Antibody swaps against a bacterial (2Fe-2S) ferredoxin domain-containing protein

Target sequence: MGLGQARRHVLLCTHGDCAPREDAEAAWKQLKRRLRELGLAESGGVLRTRVDCLRICREGPVMVVYPDGVWYRNASGDNLERIIQEHLIGGRAVDELRFAEHPLPPGDG

Starting antibody Fv, numbered sequentially along each chain: VH: EVQLQQSGAELVKPGASVKLSCTASGFTFTRYFMHWVKQRPEQGLEWIGRIYPRRGTTRYDPKFQGKATITADTSSNSAYLQVSSLTSEDTAVYYCARGHRSNNRLDYWGQGTSVTVSS VL: DIQMTQTTSSLSASLGDRVTISCRASQDVVDFLNWYQQKPDGTVKLLIYYAKRLASGVPSRFSGSGSGTDYSLTISNLEQEDVATYFCQQSLITPATFGGGTKLEIK

This is the structural model for those sequences.
Amino acid sequence: MGLGQARRHVLLCTHGDCAPREDAEAAWKQLKRRLRELGLAESGGVLRTRVDCLRICREGPVMVVYPDGVWYRNASGDNLERIIQEHLIGGRAVDELRFAEHPLPPGDG
Amino acid sequence: EVQLQQSGAELVKPGASVKLSCTASGFTFTRYFMHWVKQRPEQGLEWIGRIYPRRGTTRYDPKFQGKATITADTSSNSAYLQVSSLTSEDTAVYYCARGHRSNNRLDYWGQGTSVTVSS
Amino acid sequence: DIQMTQTTSSLSASLGDRVTISCRASQDVVDFLNWYQQKPDGTVKLLIYYAKRLASGVPSRFSGSGSGTDYSLTISNLEQEDVATYFCQQSLITPATFGGGTKLEIK
Repeated sequence: MGLGQARRHVLLCTHGDCAPREDAEAAWKQLKRRLRELGLAESGGVLRTRVDCLRICREGPVMVVYPDGVWYRNASGDNLERIIQEHLIGGRAVDELRFAEHPLPPGDG
Repeated sequence: EVQLQQSGAELVKPGASVKLSCTASGFTFTRYFMHWVKQRPEQGLEWIGRIYPRRGTTRYDPKFQGKATITADTSSNSAYLQVSSLTSEDTAVYYCARGHRSNNRLDYWGQGTSVTVSS
Repeated sequence: DIQMTQTTSSLSASLGDRVTISCRASQDVVDFLNWYQQKPDGTVKLLIYYAKRLASGVPSRFSGSGSGTDYSLTISNLEQEDVATYFCQQSLITPATFGGGTKLEIK
């Protein structure tokens, strides 16, 4: 996927302090597989990045979606699937899982 | 030591409701999901739903939507399952189980509560 | 919903045997596959999670394998205490469905 086609960037924390590393790795595998299966990883405009730490190490795995700036807790399994379907596809944050929101300014220029 | 202590066996009439309890100890109740699972005689396990006690949010199998209601009381470290409009199909053992907040694996189970629906 | 199938409903084996119990998912569960043991008295415990990781306190003679839609539980060196019904479960999405179970007996 070319960078000029990216519409969202998801960052998933895989550091052991946010969640057991095995849970974060499973969530990462899930994210990779599901984005590819749903056509989001290429022409669908979703970049994914695994990060070592996002400095918010509670109720992990922690995931943030930019440019929306929505921070999610418990981003694995059913919760992660909801984030993919409702937010990444549907454009609506999953309020149940959101614990913070710091959007980037609109980038029209 | 993680323990999930479930309420005692119930004999109930068709059309009534029953409310089952599951009291947790040995862990921080508000940090885990609490699940309910149904097992009819000589049958497999059916996942009913779960609750996140910290936030009071629930998820249900659509088959149990409207039939089952899951609640929690953080002051007593207890989860509850109410099953309404009872029929013979509701005769079962009902388990509560603790799930990690990351997914739906059930790492500790209660002893089960037998519910018998008879006229 | 994801359907979980255990085609073998019962299994008979001898002490010391190696047995394998199969589980198939109706769609890819991305290794979100767990195995549970239910003893005859109704007691249930987690054996395997994420397809192949041993739960705390579970003997190493239990192992999990598989990926995608096809998963297996293997019990090596079968012991009398292993008499139980074994259930697979997908935990990827709700409803977190179970397989029908495989009852293991010692002959």

All structures and effects on binding here are a model's predictions, not measurements.

Trial 1. Problem: Classify heavy R101K as predicted to enhance, reduce or preserve affinity. Solution: Strongly affinity-reducing in the prediction, so the start remains the running best. Heavy R101, in CDR-H3, rests against target E59. Lysine keeps the charge, but the variant cannot be placed reliably on the target, leaving the cause unclear.

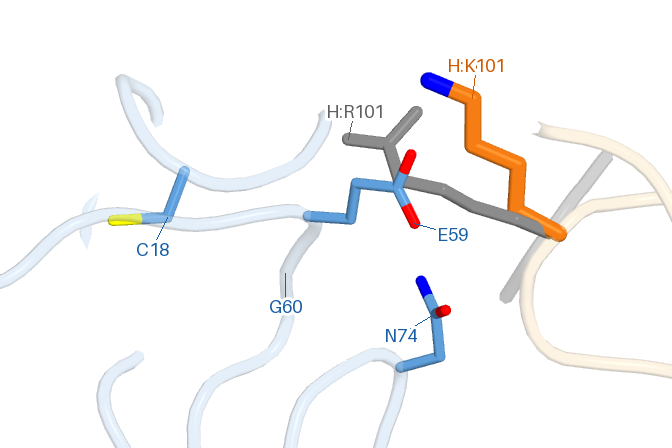
Heavy R101K near target E59 and N74, with the old side chain gray, the new one orange and target residues blue. Each close-up shows one of several predicted models, with close polar atoms joined by dashes; the text follows the consensus of the predictions, so the two can differ.

Trial 2. Problem: Could heavy H100R boost predicted binding? Solution: No, it is expected to reduce binding sharply and is dropped. Heavy H100, in CDR-H3, only grazes target P20 and D23. The longer arginine may fit poorly in these surroundings, but there is no dependable structure to check.

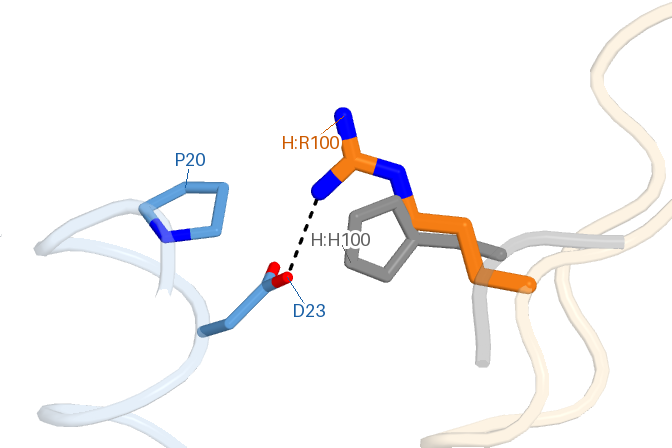
Heavy H100R beside target P20 and D23.

Trial 3. Problem: Does light F32Y + Y50F + I93L show enhanced computed affinity over the running best? Solution: No, computed affinity is diminished, and the set is discarded. Originally, light F32 lies against target A26, Q30 and G77, light Y50 hydrogen-bonds to target D23, and light I93 touches target E81. Phenylalanine cannot make that hydrogen bond, but with three swaps and an uncertain structure, none can be singled out.

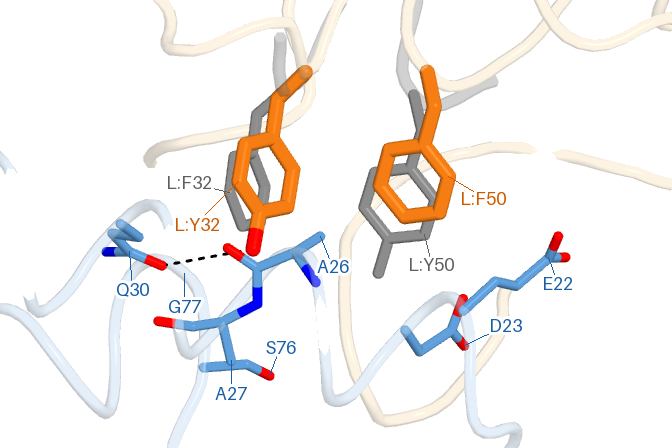
Light F32Y + Y50F near target E22, D23, A26 and Q30.

Trial 4. Problem: Is heavy R59K + light F32I + light L92R an upgrade? Solution: No, more of a predicted sidegrade, and it is not kept. Heavy K59 loses arginine's salt bridge to target D78, and light I32 retains only target Q30. Light R92 bridges to target E81 but sits near the positive target R34. Gains and losses may cancel.

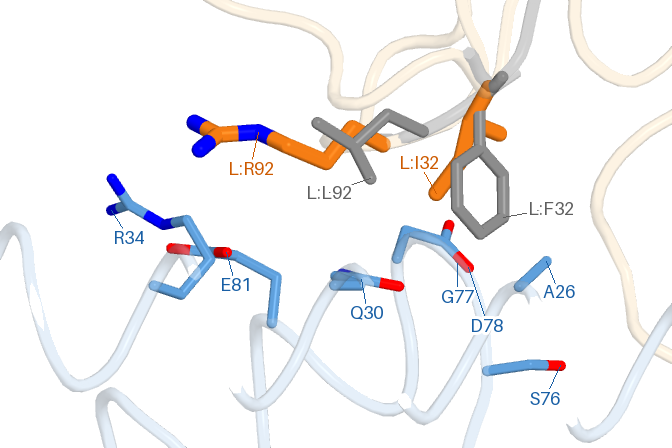
Light L92R + F32I near target Q30, R34, D78 and E81.

Trial 5. Problem: If light I93L were made, would modelled binding suffer? Solution: No, modelled binding would actually improve, and this becomes the running best. In CDR-L3, leucine keeps the contact with target E81 and also reaches target D78, perhaps because it branches farther from the backbone. This suggests that the loss in trial 3 involved the aromatic swaps.

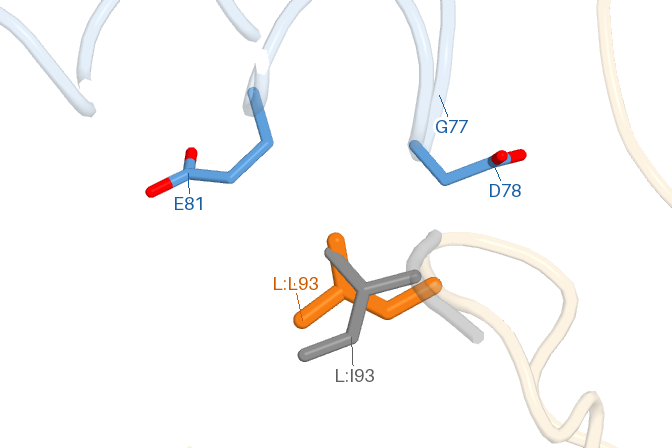
Light I93L beside target D78 and E81.

Trial 6. Problem: Classify light L92S by its expected effect on affinity. Solution: It is expected to be strongly affinity-reducing, so leucine stays. Light L92 leans on target Q30 while its backbone hydrogen-bonds to that of target D78. Serine may be too small to support this arrangement, though the variant's placement is uncertain.

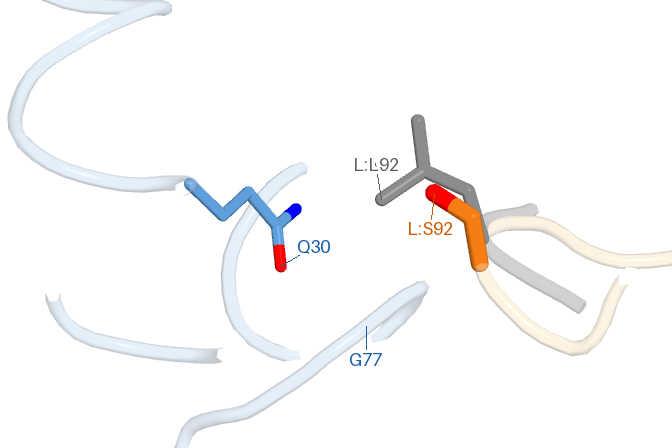
Light L92S near target Q30 and G77.

Trial 7. Problem: Could heavy F33Y + H100R boost predicted affinity? Solution: Yes, a boost is predicted, and both are carried forward. In CDR-H1, tyrosine's hydroxyl turns a glancing contact with target N79 into a hydrogen bond. Heavy H100, by now touching target P20 and hydrogen-bonding to target D23, gives way to an arginine salt-bridged to D23. H100R alone fared badly earlier, so its effect seems to depend on heavy Y33 or light L93.

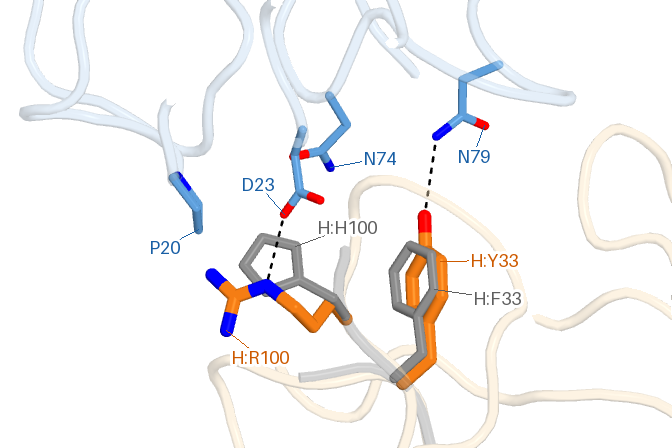
Heavy F33Y + H100R with target P20, D23 and N79.

Trial 8. Problem: Does light A96S show enhanced modelled affinity over the running best? Solution: No, modelled affinity is comparable, and alanine stays. Neither residue at this CDR-L3 position holds a contact with the target. Heavy R100 loses its bridge to target D23 at no evident cost.

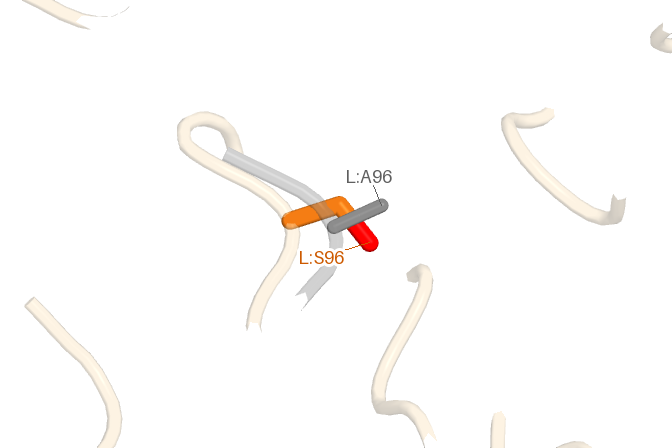
Light A96S, with no target residue near enough to draw.

Trial 9. Problem: Is light R53K an upgrade? Solution: No, it is a computed sidegrade and is left out. Lysine in CDR-L2 packs less against target E22 but keeps the salt bridge, suggesting that charge matters most here. Light F32 also loses touch with target Q30.

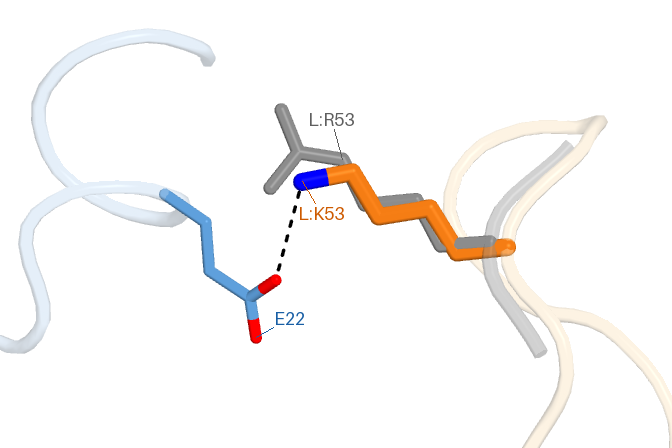
Light R53K beside target E22.

Trial 10. Problem: If heavy R59Y + light L93Y were made, would predicted binding suffer? Solution: Yes, it is predicted to suffer, and the pair is rejected. Heavy Y59 removes a positive charge near target R82 but scarcely reaches the target. Light Y93 keeps target E81 and loses target D78, while light L92 gains target G77. Either swap could be responsible.

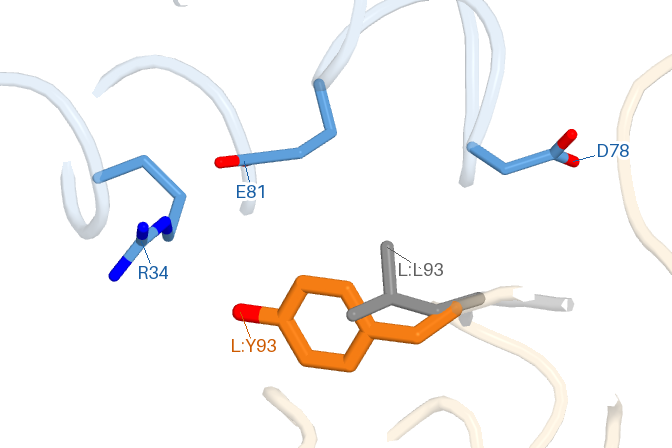
Light L93Y near target R34, D78 and E81.

Trial 11. Problem: Classify heavy R55E + light L92F by its computed effect on affinity. Solution: Affinity-reducing as computed, so neither is kept. Heavy R55, in CDR-H2, bridges to target E59 and lies against target R73 despite their like charges. Glutamate trades this for a bridge to R73. Light F92 keeps leucine's contacts and adds target R34. Losing the E59 bridge may outweigh the gains, but the swaps are not separated.

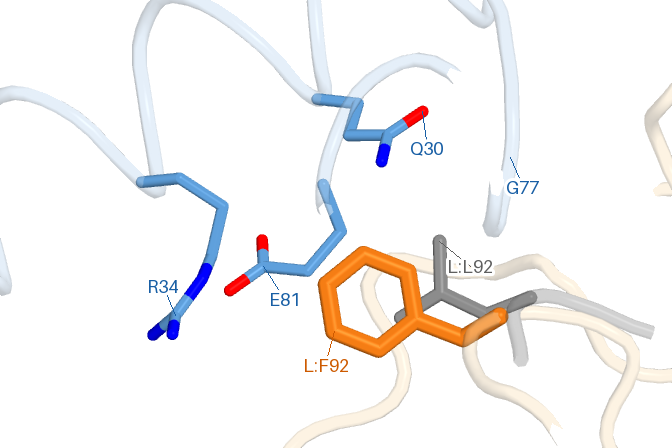
Light L92F near target Q30 and R34.

Trial 12. Problem: Could heavy R55N boost modelled binding? Solution: No, modelled binding falls, and arginine stays. The short, neutral asparagine gives up target E59 and R73 and merely brushes target E96. Although heavy R101 gains a hydrogen bond to the backbone of target C18, the reach and charge of heavy R55 appear to be worth more.

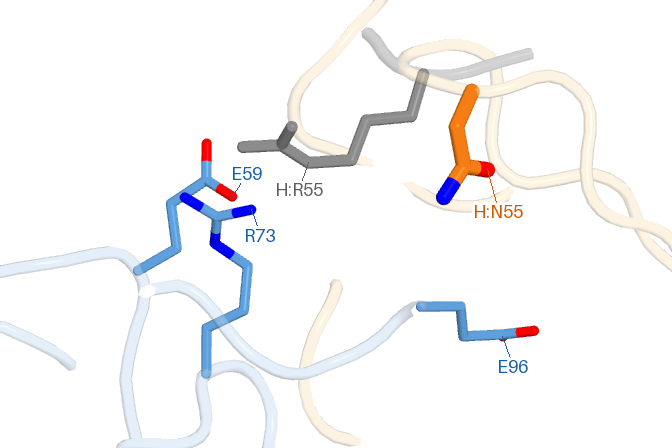
Heavy R55N with target E59, R73 and E96.

Trial 13. Problem: Does heavy Y52F show enhanced predicted affinity over the running best? Solution: No, predicted affinity is diminished, and the swap is dropped. Removing this CDR-H2 hydroxyl removes a hydrogen bond to target E59. Elsewhere, light F32 loses target Q30, and heavy R101 gains a backbone hydrogen bond to target N79 but nears the positive target R73. These indirect shifts may contribute.

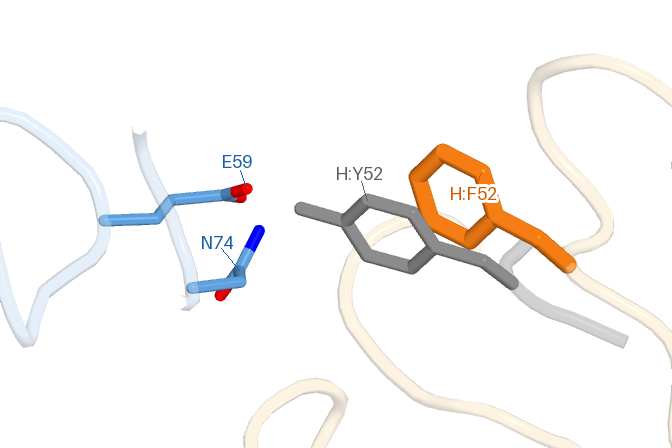
Heavy Y52F near target E59 and N74.

Trial 14. Problem: Is heavy Y52D an upgrade? Solution: Yes, a predicted upgrade and the new running best. Aspartate also loses the bond to target E59, so that loss alone cannot explain trial 13. Heavy R101 again bonds to target N79, now without the other shifts. Aspartate makes no lasting target contact, but it might steady the nearby heavy-chain arginines.

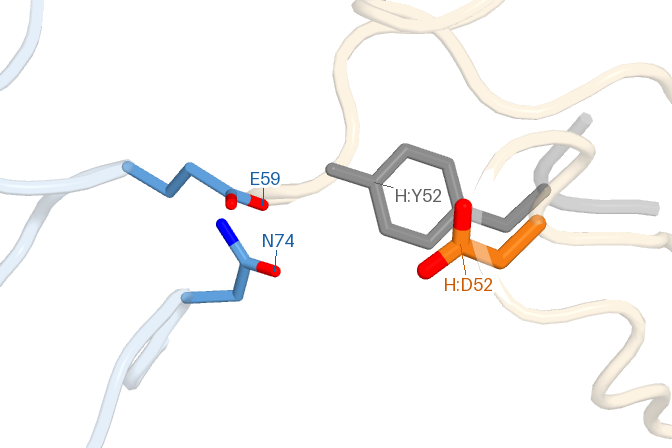
Heavy Y52D near target E59 and N74.

Trial 15. Problem: If heavy R54K were made, would computed binding suffer? Solution: No, it is expected to hold steady, and the running best is unchanged. Both side chains bridge from CDR-H2 to target E59, so either positive group seems sufficient.

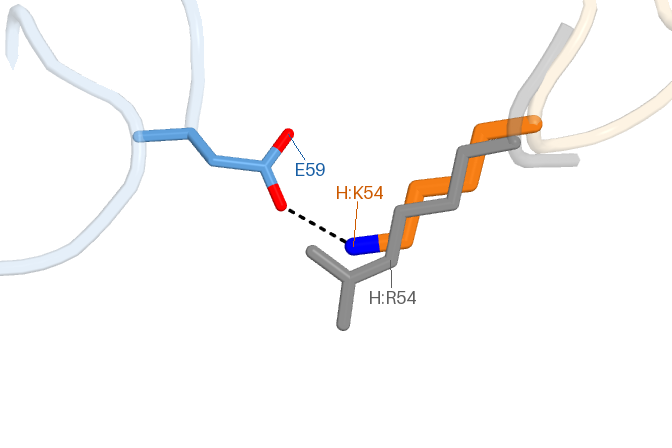
Heavy R54K beside target E59.

Trial 16. Problem: Classify heavy G99A + heavy R101K + light K52D by its predicted effect on affinity. Solution: Affinity-enhancing in the prediction, and all three are kept. Heavy K101 preserves the bridge that arginine by now makes to target E59, and exchanges the bond to target N79 for contact with target N74. Heavy S102 and N103 gain hydrogen bonds to target D23 as heavy R100 loses its bridge there. The other two swapped positions have no stable target contact, but may act through loop shape or charge. No swap earns sole credit, and the contrast with trial 1 suggests that context matters.

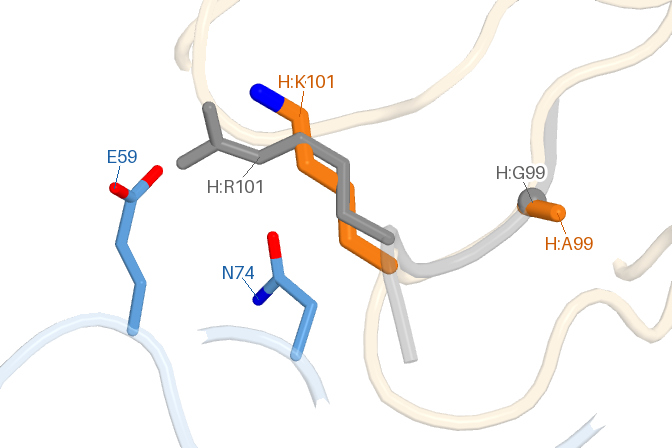
Heavy G99A + R101K with target E59 and N74.

Trial 17. Problem: Could heavy R55K + heavy R59G + light F32I boost expected binding? Solution: No, a large reduction is predicted, and the set is discarded. Heavy K55 leaves target E59 for target E96 while staying near the positive target R73. Heavy G59 forfeits a bridge to target D78, and light I32 only skims target A26 and Q30. These losses plausibly add up, though their shares are unknown.

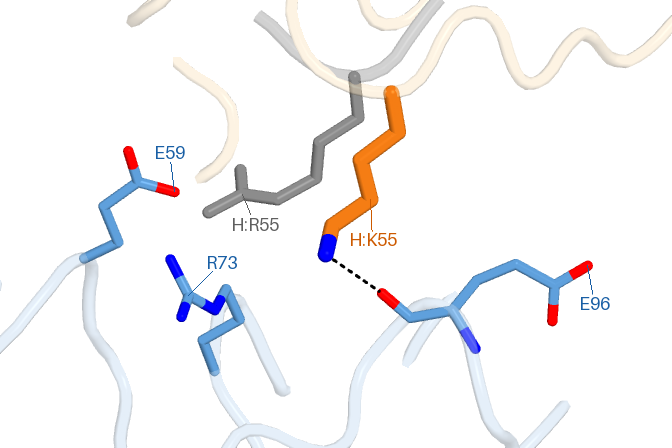
Heavy R55K with target E59, R73 and E96.

The overall best is the design from trial 16, predicted to bind far better than the start. It carries heavy F33Y + Y52D + G99A + H100R + R101K and light K52D + I93L.

Final sequence: VH: EVQLQQSGAELVKPGASVKLSCTASGFTFTRYYMHWVKQRPEQGLEWIGRIDPRRGTTRYDPKFQGKATITADTSSNSAYLQVSSLTSEDTAVYYCARARKSNNRLDYWGQGTSVTVSS VL: DIQMTQTTSSLSASLGDRVTISCRASQDVVDFLNWYQQKPDGTVKLLIYYADRLASGVPSRFSGSGSGTDYSLTISNLEQEDVATYFCQQSLLTPATFGGGTKLEIK

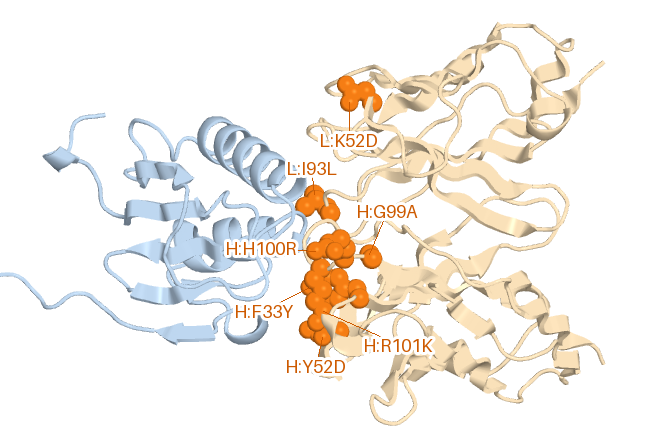
The whole final complex, with the target pale blue, the binder pale orange and side chains that differ from the start as orange spheres.

The predictions favor positive side chains facing this target's acidic residues. Heavy R54, R55 and K101 meet target E59, heavy R50 and R59 meet target D78, heavy R105 meets target E22 and D23, and light R53 meets target E22. Lysine serves about as well as arginine at heavy 54 and light 53. Opposite target R33 and K29, the charges reverse, with light D28 and D31 supplying the salt bridges.

Around these charges, the favored design places hydrogen-bonding groups: heavy Y33 at target N79, and heavy S102, heavy N103 and light Y50 at target D23. It packs an aromatic ring at light 32 against target A26 and Q30, and leucines at light 92 and 93 against target Q30 and E81. Aspartate is preferred at heavy 52, apparently for indirect reasons.

The predictions argue against serine at light 92, phenylalanine at heavy 52 and replacing heavy R55, since every variant lacking that arginine fares worse. Heavy H100R and R101K call for caution, as each is strongly unfavorable alone in the starting design yet belongs to a favorable combination later.